Reading the interface between a minibinder and TsaE

The target is the tRNA threonylcarbamoyladenosine biosynthesis protein TsaE from Campylobacterales: MTKEIQAPLNALHTVVDYLYQTLSAHSIVFLRGDLASGKTTLTQAIAKAQGITAEVTSPTFSIQQCYVDTQGNTLYHYDLYRLEHETFMQMGLFEEFEKKGWHMVEWGSDTLKSFLEGVGYNVAIIEIEVLKNSRLYRIIT

The starting design is a 90-residue minibinder: SNLSPEEQQRRKEELQRRMKRQLPIFVRYAQNVSAKYGVEEKAPEIFAMIQELVRIKEADDFGPDEAGDVQQLMIKIFTALMAFLDKLAQ

The site on TsaE is mostly helical. Its Met89, Phe94, Phe115 and Val119 form a hydrophobic surface, bordered by the acidic Glu95 and Glu98, and the binder meets it with helices 1 and 3. Every structure and outcome described here is computed, not measured.

Each trial makes one or two mutations in the best binder so far, called the parent, and only an improvement is carried forward.

Trial 1. How does Phe78Trp alter the way the binder recognises the target?

Result: Predicted recognition is essentially unchanged. On helix 3, Phe78 rests against target His85, Met89 and Phe115. Tryptophan keeps the last two and trades His85 for Phe88, so a larger ring seems to fit without adding anything.

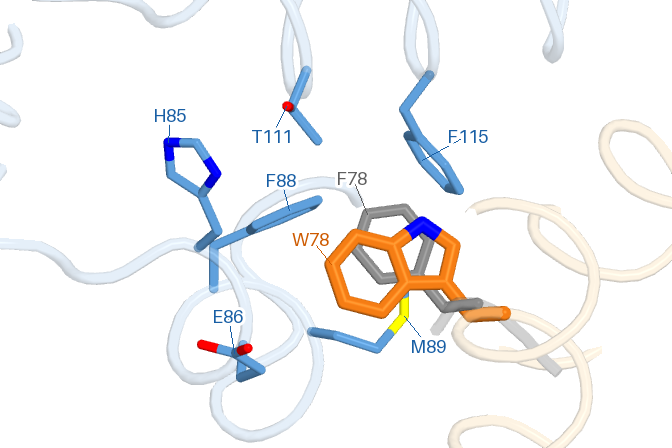
Phe78Trp near target His85, Phe88, Met89 and Phe115, with the old side chain gray, the new one orange and target residues blue. In every panel, a dashed line is a polar contact in that particular model; the text follows the consensus of the predictions, so the two can differ.

Trial 2. Is Arg21Lys a gain-of-affinity mutation?

Result: No, it reduces predicted affinity. Arg21, on helix 1, both lies against target Glu95 and forms a salt bridge with it. Lysine keeps only the salt bridge, suggesting that arginine's shape matters as well as its charge.

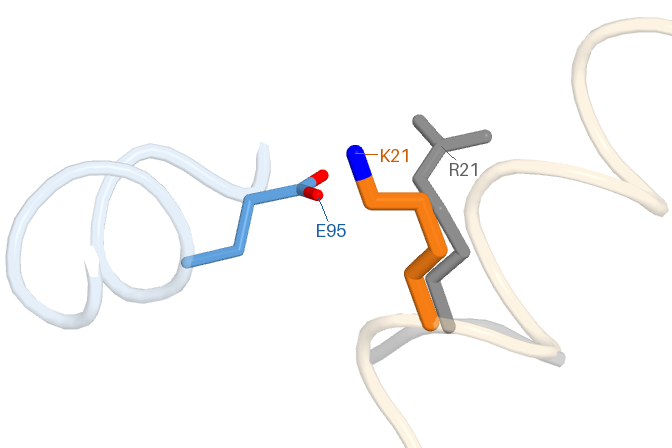
Arg21Lys beside target Glu95.

Trial 3. Is Gln22Lys + Ile75Ser expected to increase affinity for the target?

Result: No; little change is expected. On helix 1, Lys22 exchanges glutamine's hydrogen bond to target Glu95 for bonds to the backbone of Met89 and Met91. On helix 3, Ser75 gives up only glancing contacts. Other hydrogen bonds come and go, and the changes may cancel.

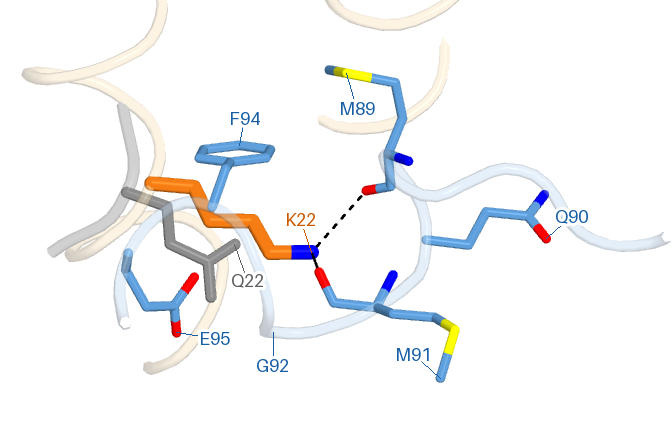
Gln22Lys among target Met89, Met91, Phe94 and Glu95.

Trial 4. Will Ile25Phe + Phe26Tyr let the binder engage the target more strongly?

Result: No, far less strongly, by prediction. In the parent's helix 1, Ile25 nestles among target Phe94, Glu95, Glu98 and Val119, while Phe26 meets target Met89 and Phe115. The variant cannot be placed reliably, so crowding by the larger side chains is only a guess.

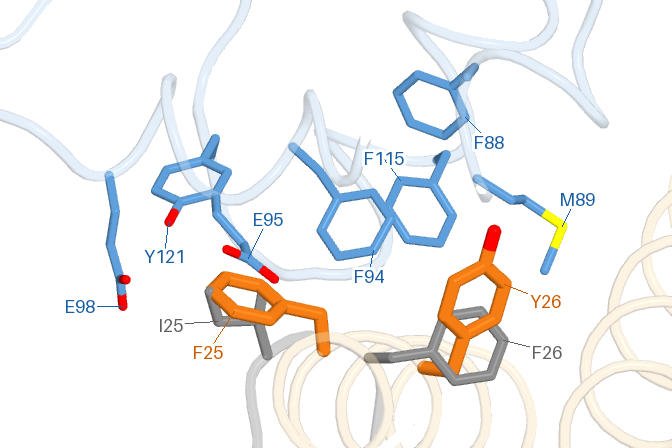
Ile25Phe + Phe26Tyr with target Met89, Phe94, Glu95 and Phe115.

Trial 5. How does Ile25Lys + Met82Gln alter recognition of the target?

Result: Predicted recognition worsens greatly, and no dependable binding arrangement emerges. Lys25 would bring a charge next to target Phe94 and Val119, and Gln82 makes helix 3 more polar where methionine touched target Thr111. Either loss of hydrophobic character could be responsible.

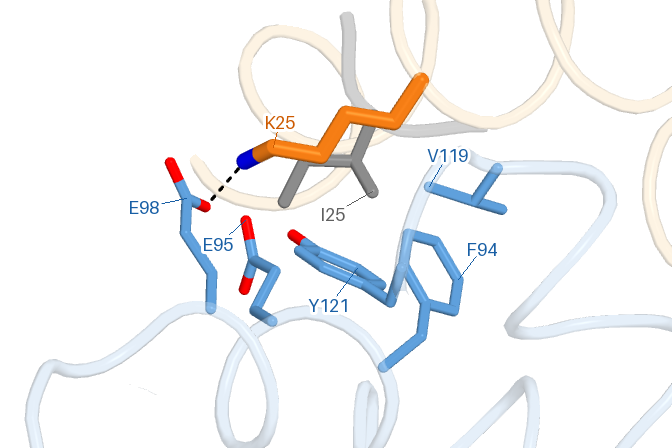
Ile25Lys with target Phe94, Glu95, Glu98 and Val119.

Trial 6. Is Tyr29Glu + Phe78Arg a gain-of-affinity pair?

Result: No, computed affinity falls sharply, and the binder's placement becomes uncertain. In the parent, Tyr29 on helix 1 covers target Phe115, Gly118 and Val119, and binder Phe78 also reaches Phe115. Charged groups probably suit this nonpolar patch poorly, though their effects cannot be separated.

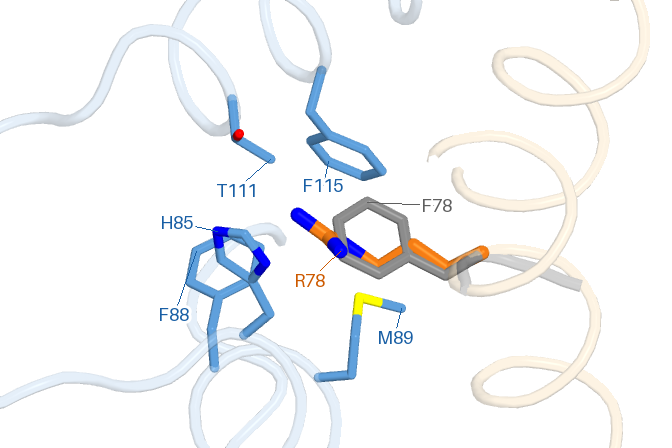
Phe78Arg, laid onto the parent's pose, near target His85, Met89 and Phe115.

Trial 7. Is Phe26Tyr alone expected to increase affinity?

Result: No; about the same affinity is expected. Tyrosine keeps the ring's contacts with target Met89 and Phe115. Since the hydroxyl is tolerated, the drop in trial 4 probably comes from Ile25Phe, alone or in combination.

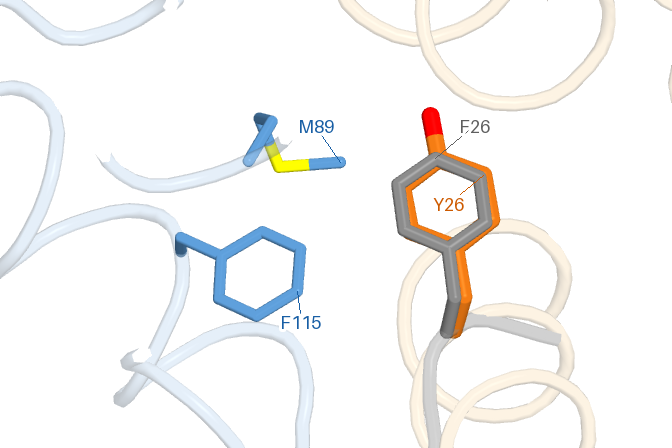
Phe26Tyr beside target Met89 and Phe115.

Trial 8. Will Tyr29Trp + Met74Gly let the binder engage more strongly?

Result: No, modelled engagement is much weaker. Trp29 touches the same target residues as tyrosine, whereas Gly74 loses methionine's contact with target Phe94. Glycine may also loosen helix 3, but a cost from the bulky tryptophan cannot be excluded.

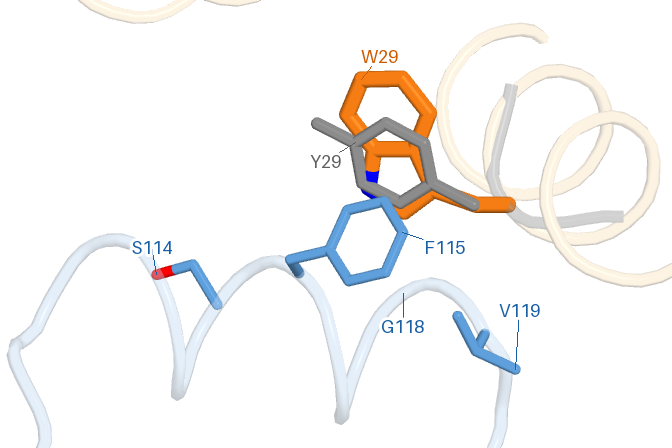
Tyr29Trp near target Phe115, Gly118 and Val119.

Trial 9. How does Phe78Leu alter the way the binder recognises the target?

Result: Predicted recognition worsens. Leucine still reaches target Met89 and Phe115 but loses His85. Together with the tolerated tryptophan, this suggests that the position needs the reach of an aromatic ring.

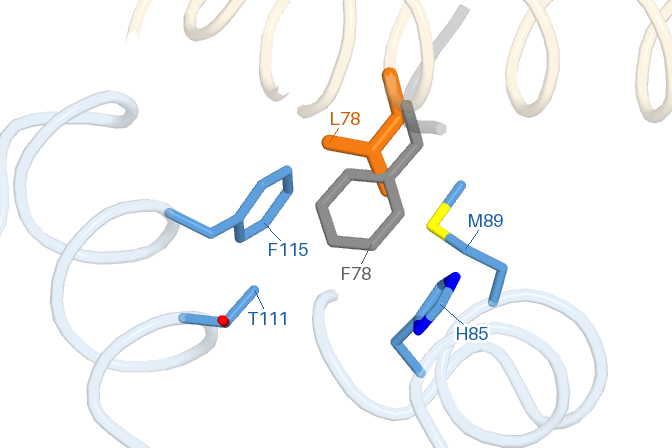
Phe78Leu near target His85, Met89 and Phe115.

Trial 10. Is Phe26Met + Arg55Ala a gain-of-affinity pair?

Result: Yes, predicted affinity improves, and this variant becomes the parent. Met26 keeps target Met89 and Phe115 and adds Phe94, perhaps because a flexible chain adapts to the surface. Binder position 55, on helix 2, has no lasting target contact before or after, yet neither mutation can be credited alone.

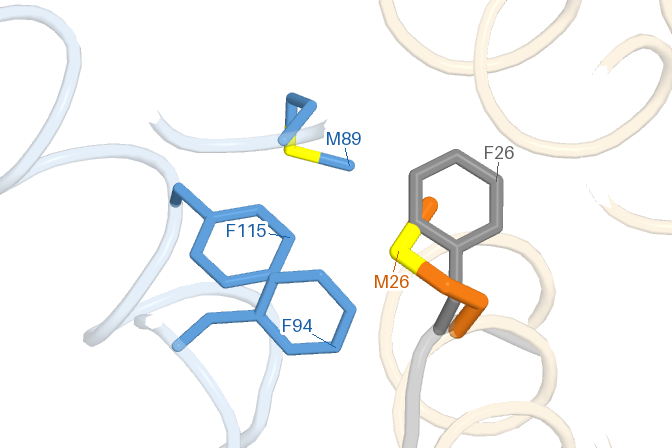
Phe26Met among target Met89, Phe94 and Phe115.

Trial 11. Is Arg28Phe expected to increase affinity for the target?

Result: Yes, an increase is expected, and the mutation is kept. On helix 1, Arg28 forms a salt bridge with target Glu98 and a hydrogen bond to the backbone of Val119; phenylalanine merely brushes Val119. The gain may come from neighbouring binder Tyr29, which now lies against target Phe94 and hydrogen-bonds to its backbone and to target Tyr121.

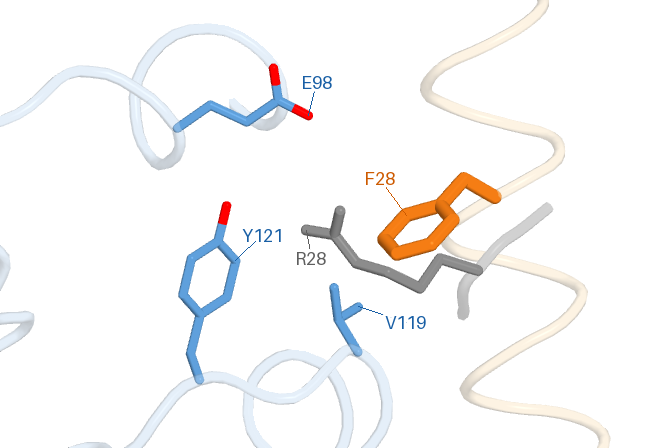
Arg28Phe near target Glu98, Val119 and Tyr121.

Trial 12. Will Phe28Arg + Asp61Asn let the binder engage more strongly?

Result: No, less strongly, according to the prediction. Arg28 regains its bonds to target Glu98 and Val119, while binder Tyr29 loses its new contacts. Position 61 sits in a binder loop with no persistent target contact. This mirrors trial 11, suggesting that arginine here costs more than its salt bridge returns.

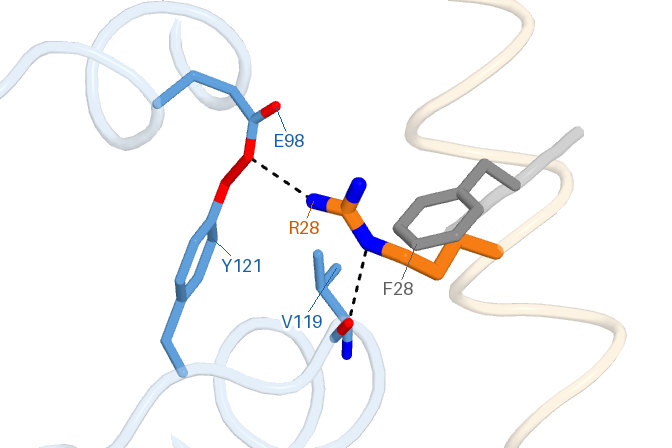
Phe28Arg near target Glu98, Val119 and Tyr121.

Trial 13. How does Gln22Arg + Asn32Thr alter recognition of the target?

Result: Predicted recognition worsens. Arg22 gains a salt bridge with target Glu95 and bonds to the backbone of Met89 and Gln90, but no longer touches Phe94. Further along helix 1, Thr32 contacts target Val119 as asparagine did. The new polar bonds may not repay the lost packing, although either mutation could carry the cost.

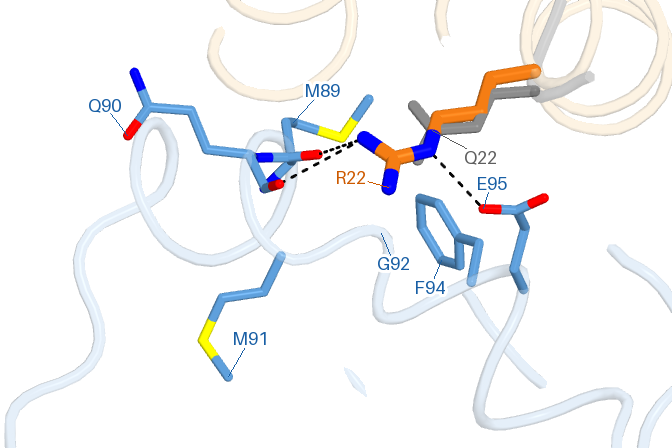
Gln22Arg among target Met89, Gln90, Phe94 and Glu95.

Trial 14. Is Met26Phe + Tyr29Met a gain-of-affinity pair?

Result: Yes, computed affinity improves, and both mutations join the parent. Phe26 touches target Met89 and Phe94, as Met26 did in the parent. Met29 sheds tyrosine's hydrogen bonds and its contacts with target Glu98 and Phe115, but stays against Phe94 and Val119. Binder Met74 returns to target Phe94, and binder Asn32 bonds to the backbone of target Val119, so the pair may let its neighbours settle better.

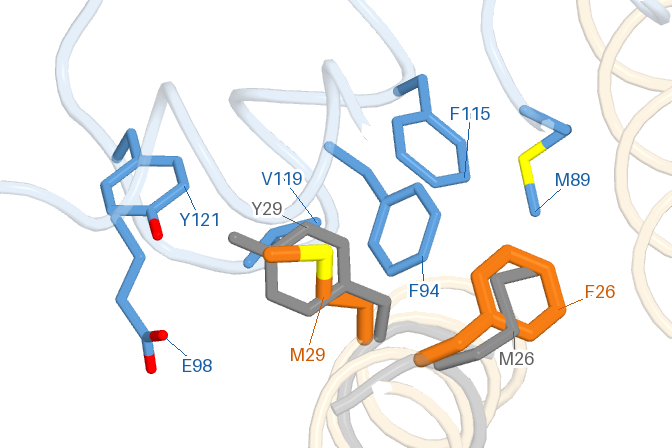
Met26Phe + Tyr29Met with target Met89, Phe94, Phe115 and Val119.

Trial 15. Is Asp60Asn + Asp86Glu expected to increase affinity?

Result: No; no real change is expected. Binder position 60 lies in a loop and makes no regular target contact. On helix 3, Glu86 only grazes target Thr111, to which aspartate was hydrogen-bonded, so that bond appears dispensable.

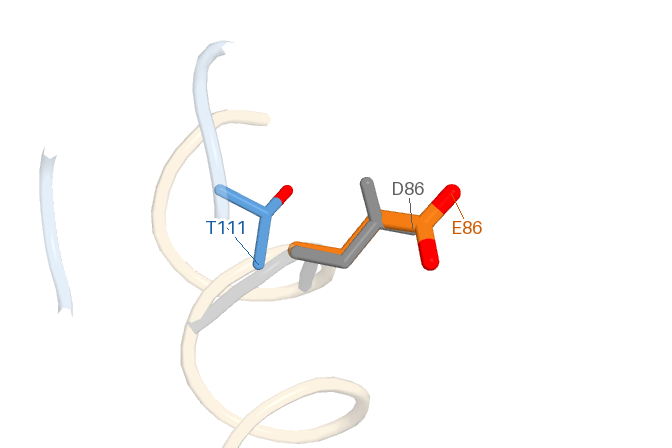
Binder Asp86Glu beside target Thr111.

Trial 16. Will Arg21Ala + Met82Gln let the binder engage more strongly?

Result: No, predicted engagement is far weaker, with no trustworthy model of the complex. Alanine cannot form the salt bridge to target Glu95, and glutamine puts an amide where Met82 fits among target His85, Thr111, Leu112 and Phe115. Both variants carrying Met82Gln fare badly, but each has another plausible cause.

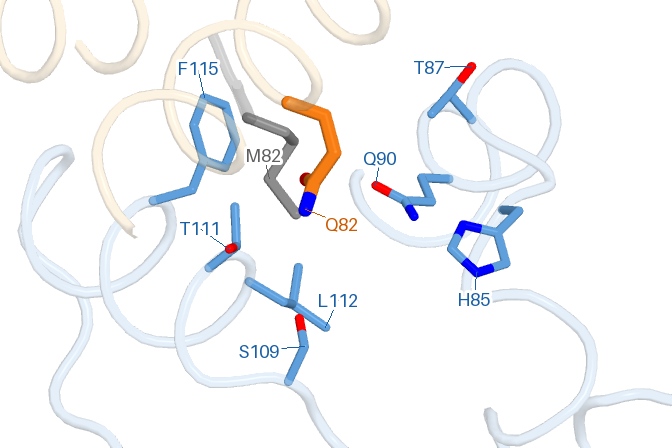
Met82Gln with target His85, Thr111, Leu112 and Phe115.

Trial 17. How does Phe26Tyr + Tyr37Lys alter recognition of the target?

Result: Modelled recognition worsens. Tyr26 retains target Met89 and Phe94. On helix 1, Tyr37 lies over target Ser114 and Gly118 and bonds to the Ser114 backbone, whereas lysine hardly reaches them. That loss is the likelier cause, since Phe26Tyr is neutral in trial 7, albeit in a different parent.

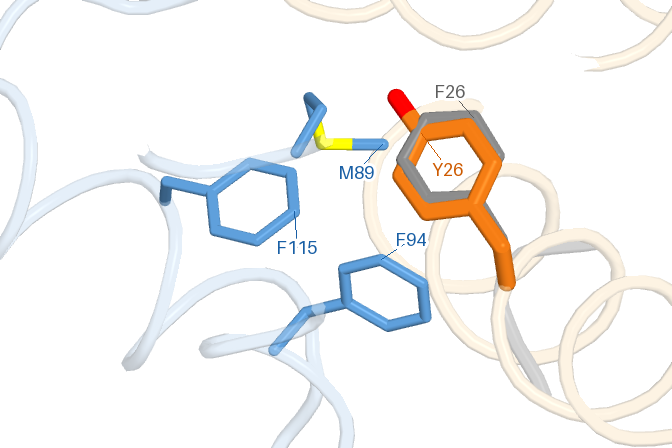
Phe26Tyr among target Met89, Phe94 and Phe115.

Trial 18. Is Arg18Thr a gain-of-affinity mutation?

Result: No, predicted affinity is about the same. Arg18 extends from helix 1 to hydrogen-bond with the backbone of target Gln90. The shorter threonine loses that bond, which therefore seems to contribute little.

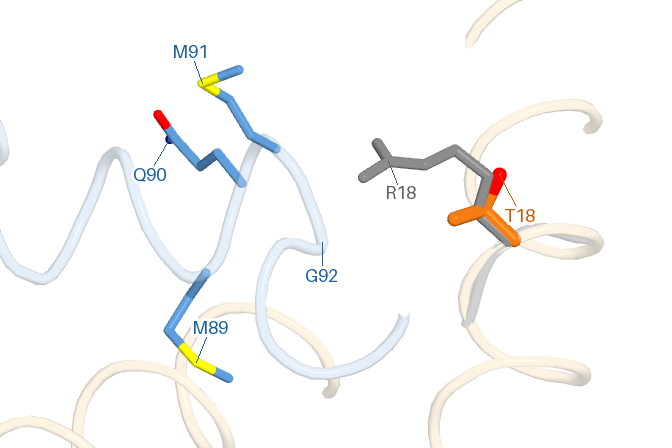
Arg18Thr near target Gln90 and Met91.

The best design overall comes from trial 14: SNLSPEEQQRRKEELQRRMKRQLPIFVFMAQNVSAKYGVEEKAPEIFAMIQELVAIKEADDFGPDEAGDVQQLMIKIFTALMAFLDKLAQ

It differs from the start by Arg28Phe + Tyr29Met + Arg55Ala, with position 26 back at phenylalanine. It ranks far above the start in the predictions, and its interface is modelled with confidence.

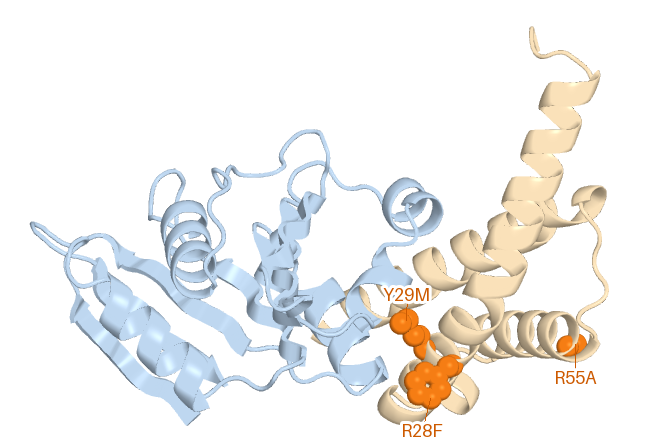
The final complex, with the target pale blue, the binder pale orange and the Arg28Phe + Tyr29Met + Arg55Ala side chains as orange spheres.

What does this target want from a binder? The predictions favor hydrophobic side chains over target Met89, Phe94, Phe115 and Val119. The binder supplies them with Ile25, Phe26 and Met29 on helix 1, and with Met74, an aromatic ring at 78 and Met82 on helix 3. Position 26 appears fairly tolerant. Around this core, the predictions favor binder Arg21 and Gln22 against target Glu95, binder Tyr37 over target Ser114 and Gly118, and phenylalanine rather than arginine at 28. The hydrogen bonds from binder Arg18 and Asp86 seem optional.

The predictions disfavor lysine at binder position 21 and leucine at 78. On the less direct evidence of paired mutations, they also argue against a ring or a charge at 25, charges at 29 and 78, alanine at 21, lysine at 37, glycine at 74 and glutamine at 82.